A tyrosine sits in a loop of the DUF3850 domain-containing protein from Providencia, offering a binder both an aromatic ring to lean against and a hydroxyl group for hydrogen bonding. Nearby lie a glutamate and a strip of hydrophobic side chains. Here a 93-residue helical minibinder is fitted to that site. Nothing is measured in a lab: the structures are computed, and each effect is judged by a structure prediction model's score for the interface.

Target sequence: MKGVEEFEILDIYFEPILKGNKKAELCRLKNKKYSQGDILRLIELQRVESSNYLVTKTGRVADVRITDVTVANDIYPELPSPPYYLVMSFEVISAVDNKKGLVLM

Starting binder: SLEDRRRIKKFARVLDRLIGRIERGTHRSRIHQRINLIIVEFYISQIEDRRLKRRLMRILQDFVANNPPLEAEDVLAFLKRMRRIVRKSVGLN

Structure prediction before any mutation:
């Protein structure tokens, strides 16, 4: 989908977000800017059982709206700058399992 | 070198601060632990003593591989182990 920023996330971090237990995630700042109100598409990944570095998409996807962005480097003076790290707070607005054709919430 | 010794002593002080934050209960979430380990990796990377750097990096890599998700109690024990090694390397108690 054009214009929607995608953010790949491992299943161990995705599942709590889908359940509503986790409402924030850590992001290393690259060339993209993240602002309150932006929509992120979280794409669930899983590691291939026979490899520690290969990942595949599970088919689960969640759209979240960013509700806050905090620069972690401002809170942790011990972090090097650069690179910058963001704690993005968000709320889930929709989620689907594309492989099963299911709405998850 | 004198500069490397200064960096290692600074790393020990950083470890004290991270440990203290977890023990006070202010920084116990898993996101805080991921940030703590990014900080640790950075300070290890600054060490010039190749034997010490290699040892510390191996300890970090083994910990990360064996402890997902990173829980505050497990990270606390890890930070204390690392602090002990780092302090010993520069003659601190």
């Amino acid at each position: 989908m054009k214009g929607v920023e995608e953010f790949e996330i491992l299943d161990i971090y995705f599942e709590p977000i889908l359940k509503g237990n986790k409402k924030a995630e850590l992001c290393r700042l690259k060339n993209k800017k993240y602002s309150q109100g932006d929509i992120l598409r979280l794409i669930e990944l899983q590691r291939v059982e026979s490899s520690n570095y290969l990942v595949t998409k599970t088919g689960r996807v969640a759209d979240v709206r960013i509700t806050d962005v905090t620069v972690a480097n401002d809170i942790y003076p011990e972090l090097p700058s650069p690179p910058y790290y963001l704690v993005m707070s968000f709320e889930v607005i929709s989620a689907v399992d594309n492989k099963k054709g299911l709405v998850l919430m | 070198s004198l500069e490397d010794r200064r960096r290692i002593k600074k790393f020990a002080r950083v470890l004290d601060r991270l440990i203290g934050r977890i023990e006070r209960g202010t920084h116990r979430s898993r996101i805080h632990q991921r940030i703590n380990l990014i900080i640790v990796e950075f300070y290890i990377s600054q060490i010039e003593d190749r034997r010490l750097k290699r040892r510390l990096m191996r300890i970090l890599q083994d910990f990360v591989a064996n402890n997902p998700p990173l829980e505050a109690e497990d990270v606390l024990a890890f930070l204390k182990r690392m602090r002990r090694i780092v302090r010993k390397s520069v003659g601190l108690n």

The binder's second helix lays Ile31, Ile35, Ile38, Ile39 and Phe42 across the site, with His32 hydrogen bonding to the target's Tyr76. From the first helix, Arg17 and Arg21 form salt bridges with the target's Glu78. Every swap below is in the binder, and each variant is compared with the current lead, at first this starting design.

## Positions 32 and 39

What happens when the second helix takes His32Gln and Ile39Leu?

Prediction: affinity falls sharply. The model can no longer place the binder with confidence, so there are no new contacts to read. His32 had rested against the target's Tyr76 as well as bonding to it, and Ile39 had met Tyr76, Glu78 and Leu79. Both swaps look mild, but leucine branches at a different carbon from isoleucine, which can matter in a close fit. Either could be responsible.

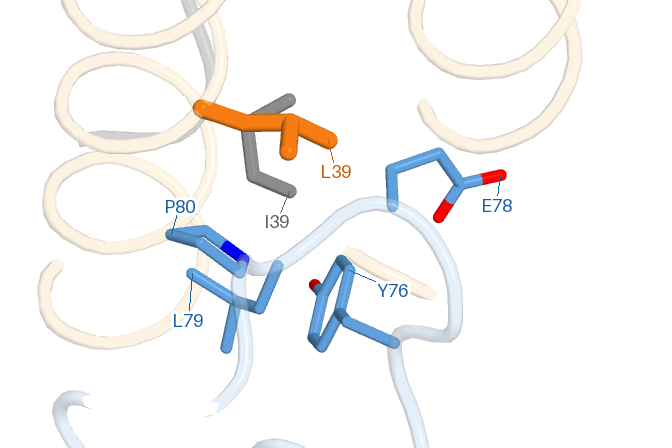
Ile39Leu, laid onto the earlier design's pose, near the target's Tyr76, Glu78, Leu79 and Pro80, with the old side chain gray, the new one orange and target residues blue. Throughout, dashed lines are the polar contacts of just the one model drawn; the text goes by what most predictions agree on, which may be fewer bonds.

## Positions 21 and 34

How does the binder fare with Arg21Tyr in the first helix and Arg34Leu in the second?

Prediction: the variant underperforms in silico. Tyr21 trades the salt bridge to the target's Glu78 for a hydrogen bond and lies against both Glu78 and Tyr76. Leu34 still reaches the target's Leu26, but gives up arginine's contact with Tyr13 and its salt bridge to Glu25. Losing these charge pairs plausibly outweighs the added packing and the removal of Arg34's positive charge from beside the target's Lys22.

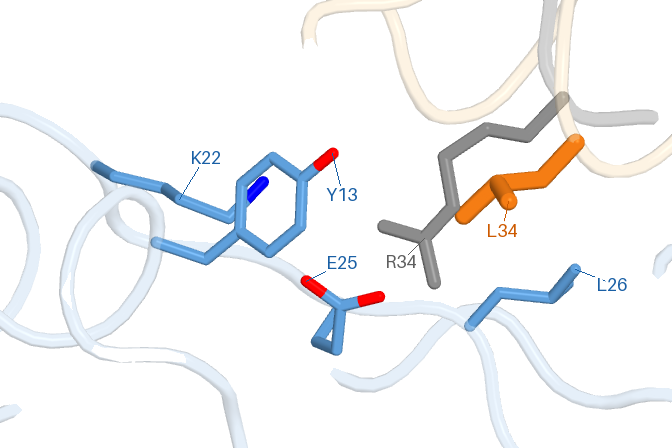
Arg34Leu with the target's Tyr13, Lys22, Glu25 and Leu26.

## Positions 32 and 69

What comes of His32Asp in the second helix, paired with Pro69Tyr in a loop?

Prediction: affinity rises, and this variant becomes the current lead. Asp32 keeps the hydrogen bond to the target's Tyr76, though it lacks histidine's packing against the ring. A carboxylate is a natural acceptor for a tyrosine hydroxyl. Meanwhile Tyr69 reaches the target's Ile12, where proline had no lasting contact. Either swap, or both, may supply the gain.

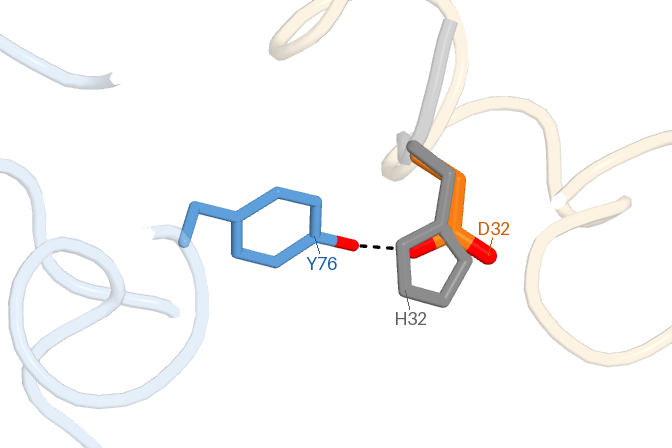
His32Asp beside the target's Tyr76.

## Positions 36 and 69

Does it matter if the second helix takes Asn36Met while Tyr69Pro restores the original loop?

Prediction: the effect is negative. Met36 settles against the target's Tyr76, which asparagine only grazed, and the binder's Leu18, Arg21 and Asp32 also close in on that ring. However, Pro69 lets go of the target's Ile12, and the binder's Ile38 loses Leu79. Extra contact around Tyr76 apparently does not make up for losses elsewhere.

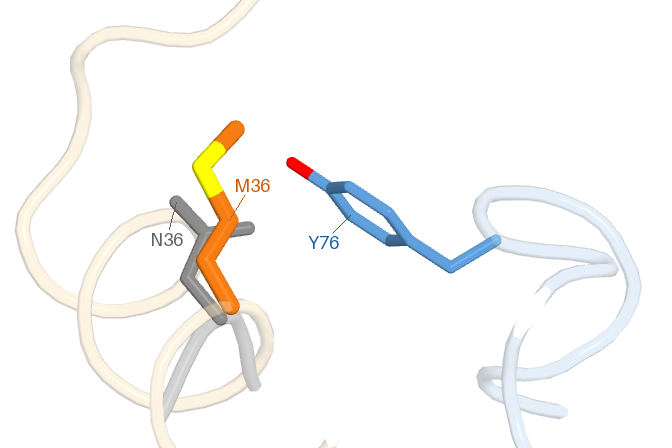
Asn36Met beside the target's Tyr76.

## Positions 31 and 42

What do Ile31Val and Phe42Met, both in the second helix, do to the design?

Prediction: the pair is strongly deleterious. Ile31 had covered Ala24, Glu25 and Val87 on the target's strands, while valine, one carbon shorter, reaches only Val87. Met42 keeps phenylalanine's contact with the target's Pro80 and adds Tyr85, and the binder's Arg34 slips off Tyr13. The thinner packing at 31 is a reasonable suspect, although losing the ring at 42 could also count.

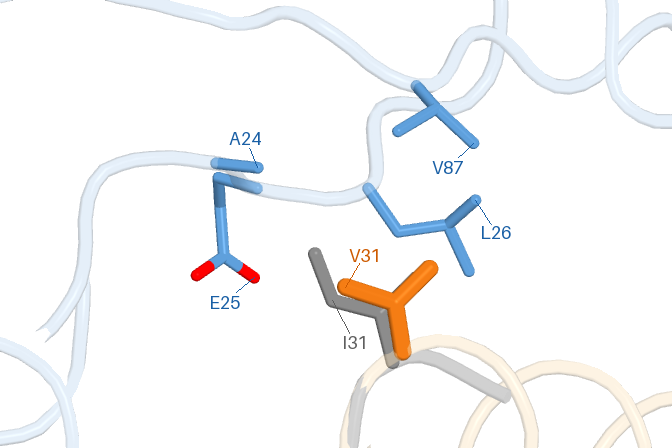
Ile31Val with the target's Ala24, Glu25, Leu26 and Val87.

## Positions 31 and 34

How do Ile31Arg and Arg34His, a helical turn apart, compare with the current lead?

Prediction: they are far inferior by the score. No reliable binding arrangement emerges, so any explanation rests on the old contacts. Arginine would bring a long, charged side chain to the spot where Ile31 meets the target's Ala24 and Val87. Histidine, shorter than Arg34 and usually uncharged, would be unlikely to keep the salt bridge to Glu25.

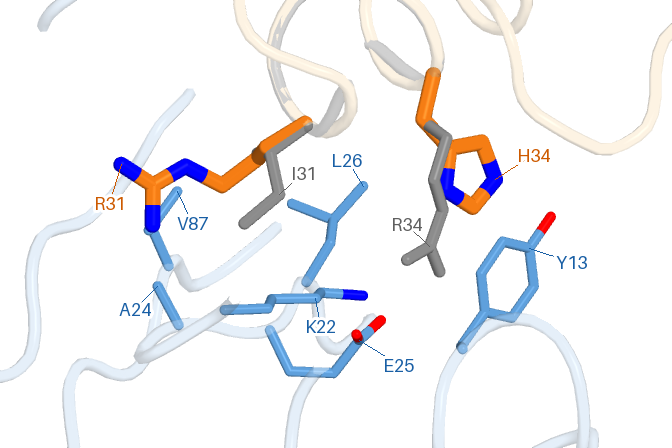
Ile31Arg and Arg34His, laid onto the earlier design's pose, near the target's Tyr13, Lys22, Ala24, Glu25, Leu26 and Val87.

## Positions 21 and 69

What if Arg21Tyr is combined with Tyr69Arg in the loop?

Prediction: affinity falls. Tyr21 again replaces the salt bridge to the target's Glu78 with a hydrogen bond and packing, while Arg69 finds no stable partner in place of Ile12. The binder's Pro68 gains a backbone hydrogen bond to the target's Tyr13, but Arg34 loses its contact there. Both variants carrying Tyr21 lose ground, which suggests that Glu78 prefers a charged partner here, though neither tests the swap alone.

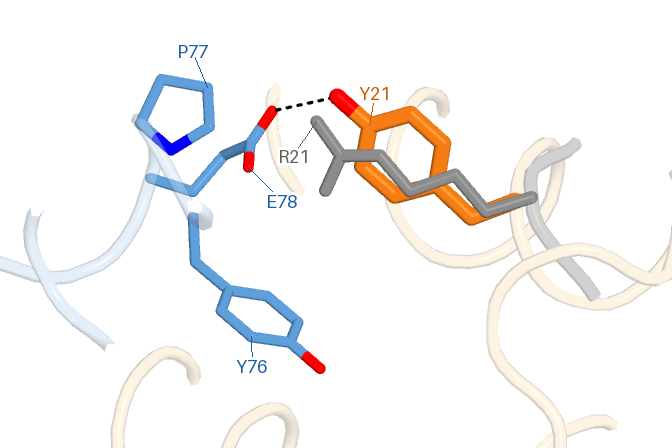
Arg21Tyr with the target's Tyr76, Pro77 and Glu78.

## Positions 27 and 31

Where do His27Leu, in the loop before the second helix, and Ile31Phe leave the design?

Prediction: it underperforms by a wide margin in silico. Leu27 lies against the target's Tyr76 much as histidine did. Phe31 keeps Val87 and picks up Leu26, but abandons Ala24 and Glu25, and the binder's Arg34 loses its own contact with Leu26. The ring seems to sit differently from isoleucine and disturb its neighbour, so hydrophobicity alone may not be enough at 31.

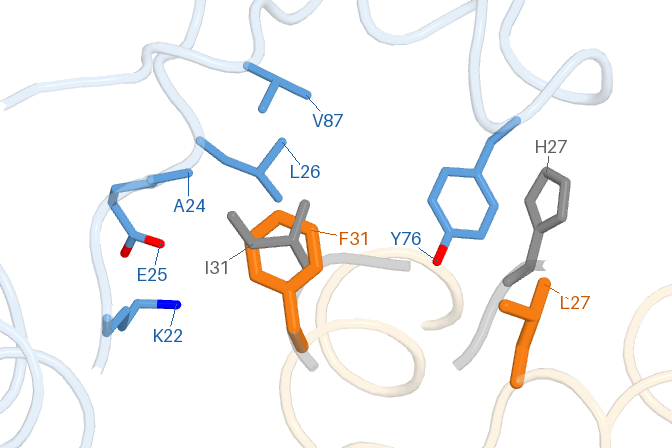
Ile31Phe and His27Leu with the target's Lys22, Ala24, Glu25, Leu26, Tyr76 and Val87.

## Positions 35 and 42

What is the effect of two tyrosines in the second helix, Ile35Tyr and Phe42Tyr?

Prediction: the effect is strongly negative. The binder's position on the target becomes uncertain. Ile35 had nestled among the target's Leu26, Tyr76 and Leu79, where a large ring with a polar tip may not fit. The swap at 42 adds only a hydroxyl to the ring that met Pro80, but its share of the loss cannot be separated out.

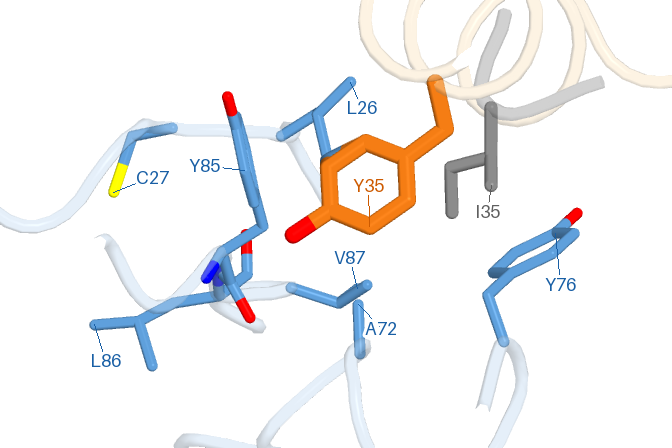
Ile35Tyr with the target's Leu26, Cys27, Ala72, Tyr76, Tyr85, Leu86 and Val87.

## Positions 34 and 35

How do the neighbouring swaps Arg34Lys and Ile35Phe turn out?

Prediction: affinity falls steeply. Again the model settles on no trustworthy complex. Lysine keeps the charge but lacks the flat guanidinium group of Arg34, which had lain against the target's Tyr13 and paired with Glu25. Phenylalanine puts a ring at 35 without tyrosine's hydroxyl, so the two results together hint that bulk is a problem there.

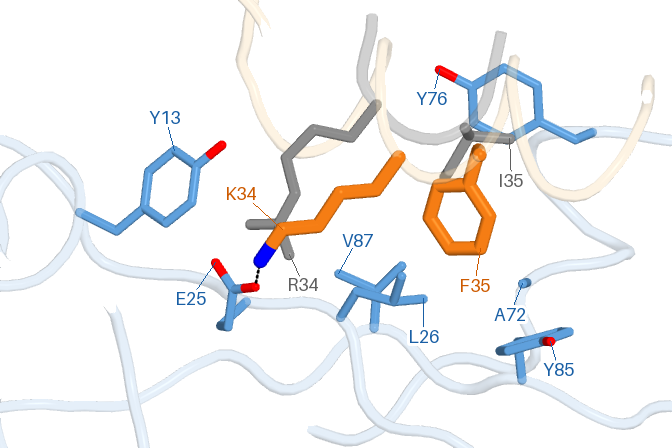
Ile35Phe and Arg34Lys with the target's Tyr13, Glu25, Leu26, Ala72, Tyr76, Tyr85 and Val87.

## Positions 30 and 68

What follows from a charge reversal in the second helix, Arg30Glu, along with Pro68Leu in a loop?

Prediction: the variant is superior by the score, and both swaps join the current lead. Arg30 had only brushed the target's Pro16. Glu30 lies against Tyr13 and forms a salt bridge with Lys22, at the price of sitting near the like-charged Glu25. Leu68, like the proline it replaces, makes only glancing contact. The new charge pair is the likelier explanation, although the swaps are not tested separately.

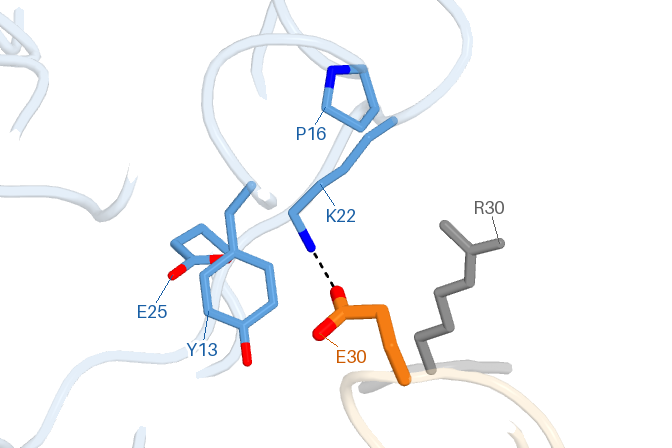
Arg30Glu with the target's Tyr13, Pro16, Lys22 and Glu25.

## Positions 31 and 32

How does the second helix respond to Ile31Tyr and Asp32Val?

Prediction: the combination is deleterious. In the current lead, Ile31 touches the target's Ala24, Glu25, Leu26 and Val87, and tyrosine retains only Val87. Val32 can rest against the target's Tyr76, but its side chain cannot make aspartate's hydrogen bond. Both the poorer coverage of the strands and the missing bond could contribute.

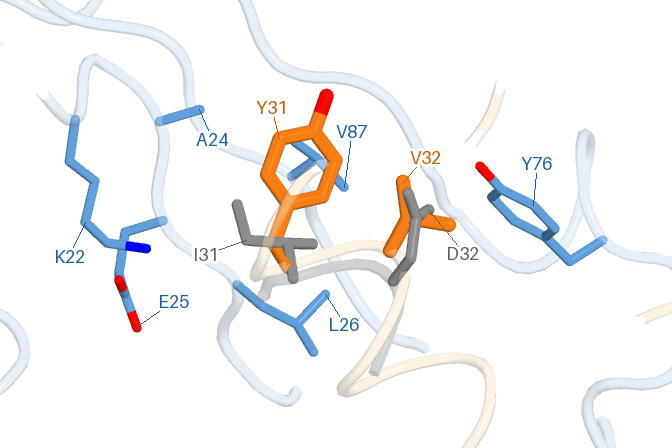
Ile31Tyr and Asp32Val with the target's Lys22, Ala24, Glu25, Leu26, Tyr76 and Val87.

## Positions 17 and 35

What about Arg17Leu in the first helix together with Ile35Thr in the second?

Prediction: affinity drops. Leu17 still touches the target's Glu78 but cannot form a salt bridge. Thr35, smaller and more polar than isoleucine, keeps Tyr76 and Leu79 while losing Leu26, and the binder's Ile31 comes away from Leu26 and Val87. Shrinking position 35 may loosen the hydrophobic centre, though the lost charge pair is also a candidate.

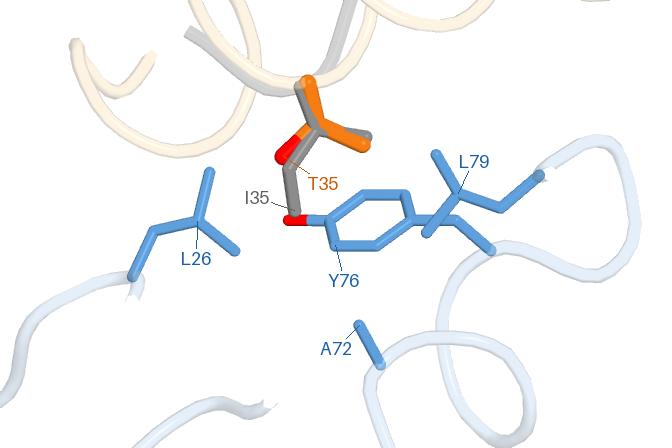
Ile35Thr with the target's Leu26, Ala72, Tyr76 and Leu79.

## Positions 27 and 69

What do two loop swaps, His27Asn and Tyr69Lys, add up to?

Prediction: the pair is about neutral, and the current lead stays. Asn27 preserves histidine's contact with the target's Tyr76 and adds a hydrogen bond. Lys69 only skims Ile12, where tyrosine had made firm contact. A gain may be cancelling a loss, or both positions may simply tolerate these residues.

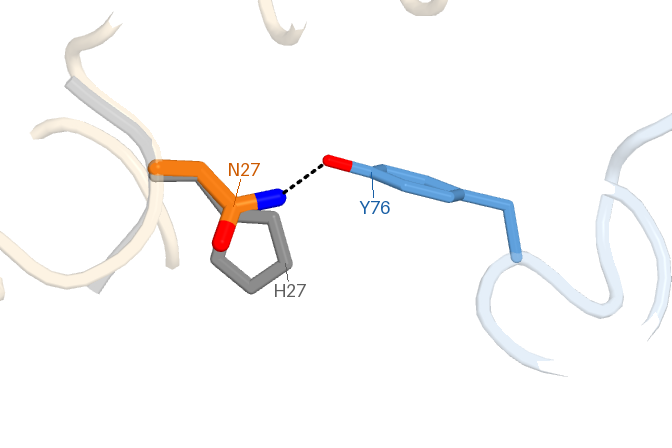
His27Asn beside the target's Tyr76.

## Positions 18 and 36

How does the design do with Leu18His in the first helix and Asn36Ile in the second?

Prediction: it underperforms in silico. Leu18 had only fleeting contact with the target's Glu78, whereas His18 leans on Tyr76. Ile36 stays at the fringe of Tyr76, as asparagine did. The binder's Ile31 loses the target's Leu26, which may matter, but the contacts do not clearly account for the decline.

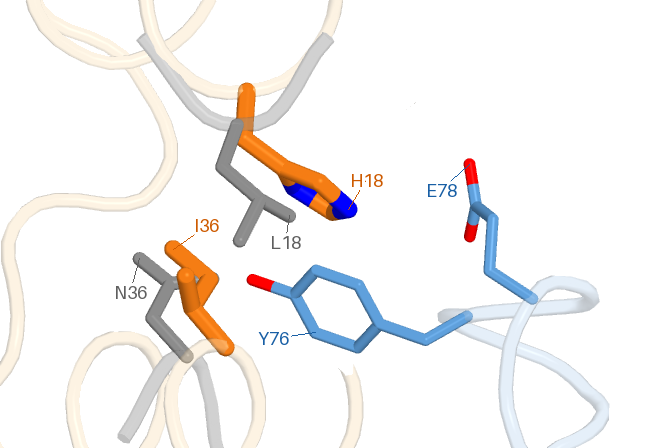
Leu18His and Asn36Ile with the target's Tyr76 and Glu78.

## Positions 46 and 74

What happens with Gln46Glu in the second helix and Asp74Lys in the fourth?

Prediction: the effect is positive, and both swaps are kept. Neither position has a persistent contact with the target, before or after. The visible change is that the binder's Tyr69 now also lies against the target's Tyr13. The new charges might act through the binder's own shape or its longer-range electrostatics, but direct contacts at these positions do not explain the gain.

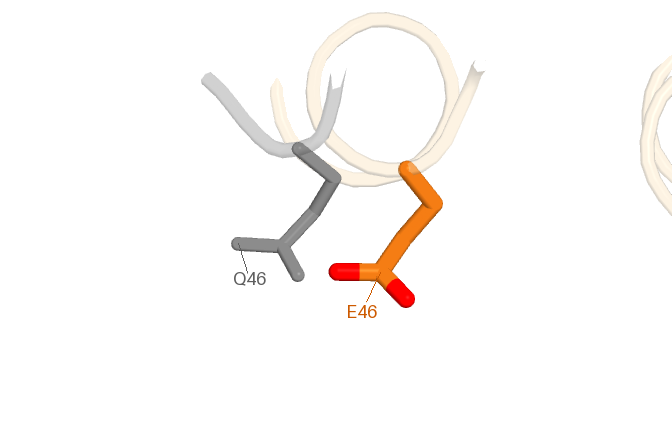
Gln46Glu, with no target residue close enough to be drawn.

## The resulting design

That last variant is the best overall. It carries Arg30Glu, His32Asp, Gln46Glu, Pro68Leu, Pro69Tyr and Asp74Lys, is far superior to the start by the score, and has a confidently predicted interface.

Final binder: SLEDRRRIKKFARVLDRLIGRIERGTHRSEIDQRINLIIVEFYISEIEDRRLKRRLMRILQDFVANNLYLEAEKVLAFLKRMRRIVRKSVGLN

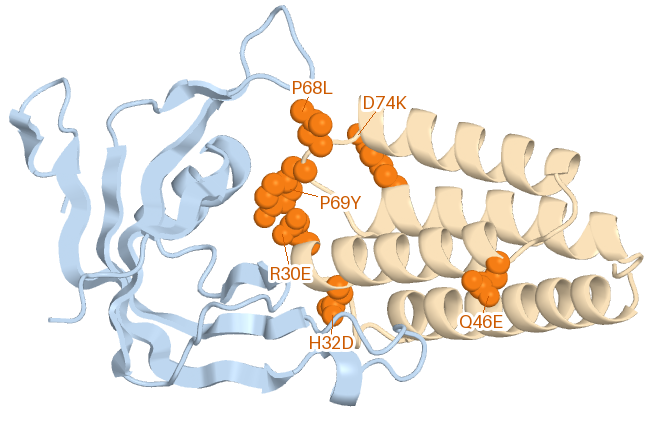
The whole final complex, with the target pale blue, the binder pale orange and side chains that differ from the start shown as orange spheres.

## What this target wants

Because the swaps come in pairs, the lessons for single positions are inferences. The predictions favor a hydrophobic centre of medium-sized, branched side chains: the binder's Ile31 over the target's Ala24, Leu26 and Val87, and Ile35 among Leu26, Tyr76 and Leu79. Ile38, Ile39 and Phe42 continue that surface across the target's Leu79, Tyr85 and Pro80.

Around the centre, they favor matched polar partners. The binder's Arg17 and Arg21 pair with the target's Glu78, Arg34 with Glu25, and Glu30 with Lys22. Hydrogen bonds run from Asp32 to the target's Tyr76 and from Glu30 to Tyr13. Tyr69 adds contact with the target's Ile12 and Tyr13, although a variant with lysine there and asparagine at 27 does about as well.

The predictions argue against rings or smaller side chains at 31 and 35, against a charge at 31, and against trading away the salt-bridging arginines, even for lysine at 34. Simply adding hydrophobic contact around the target's Tyr76 brings no predicted gain in these variants.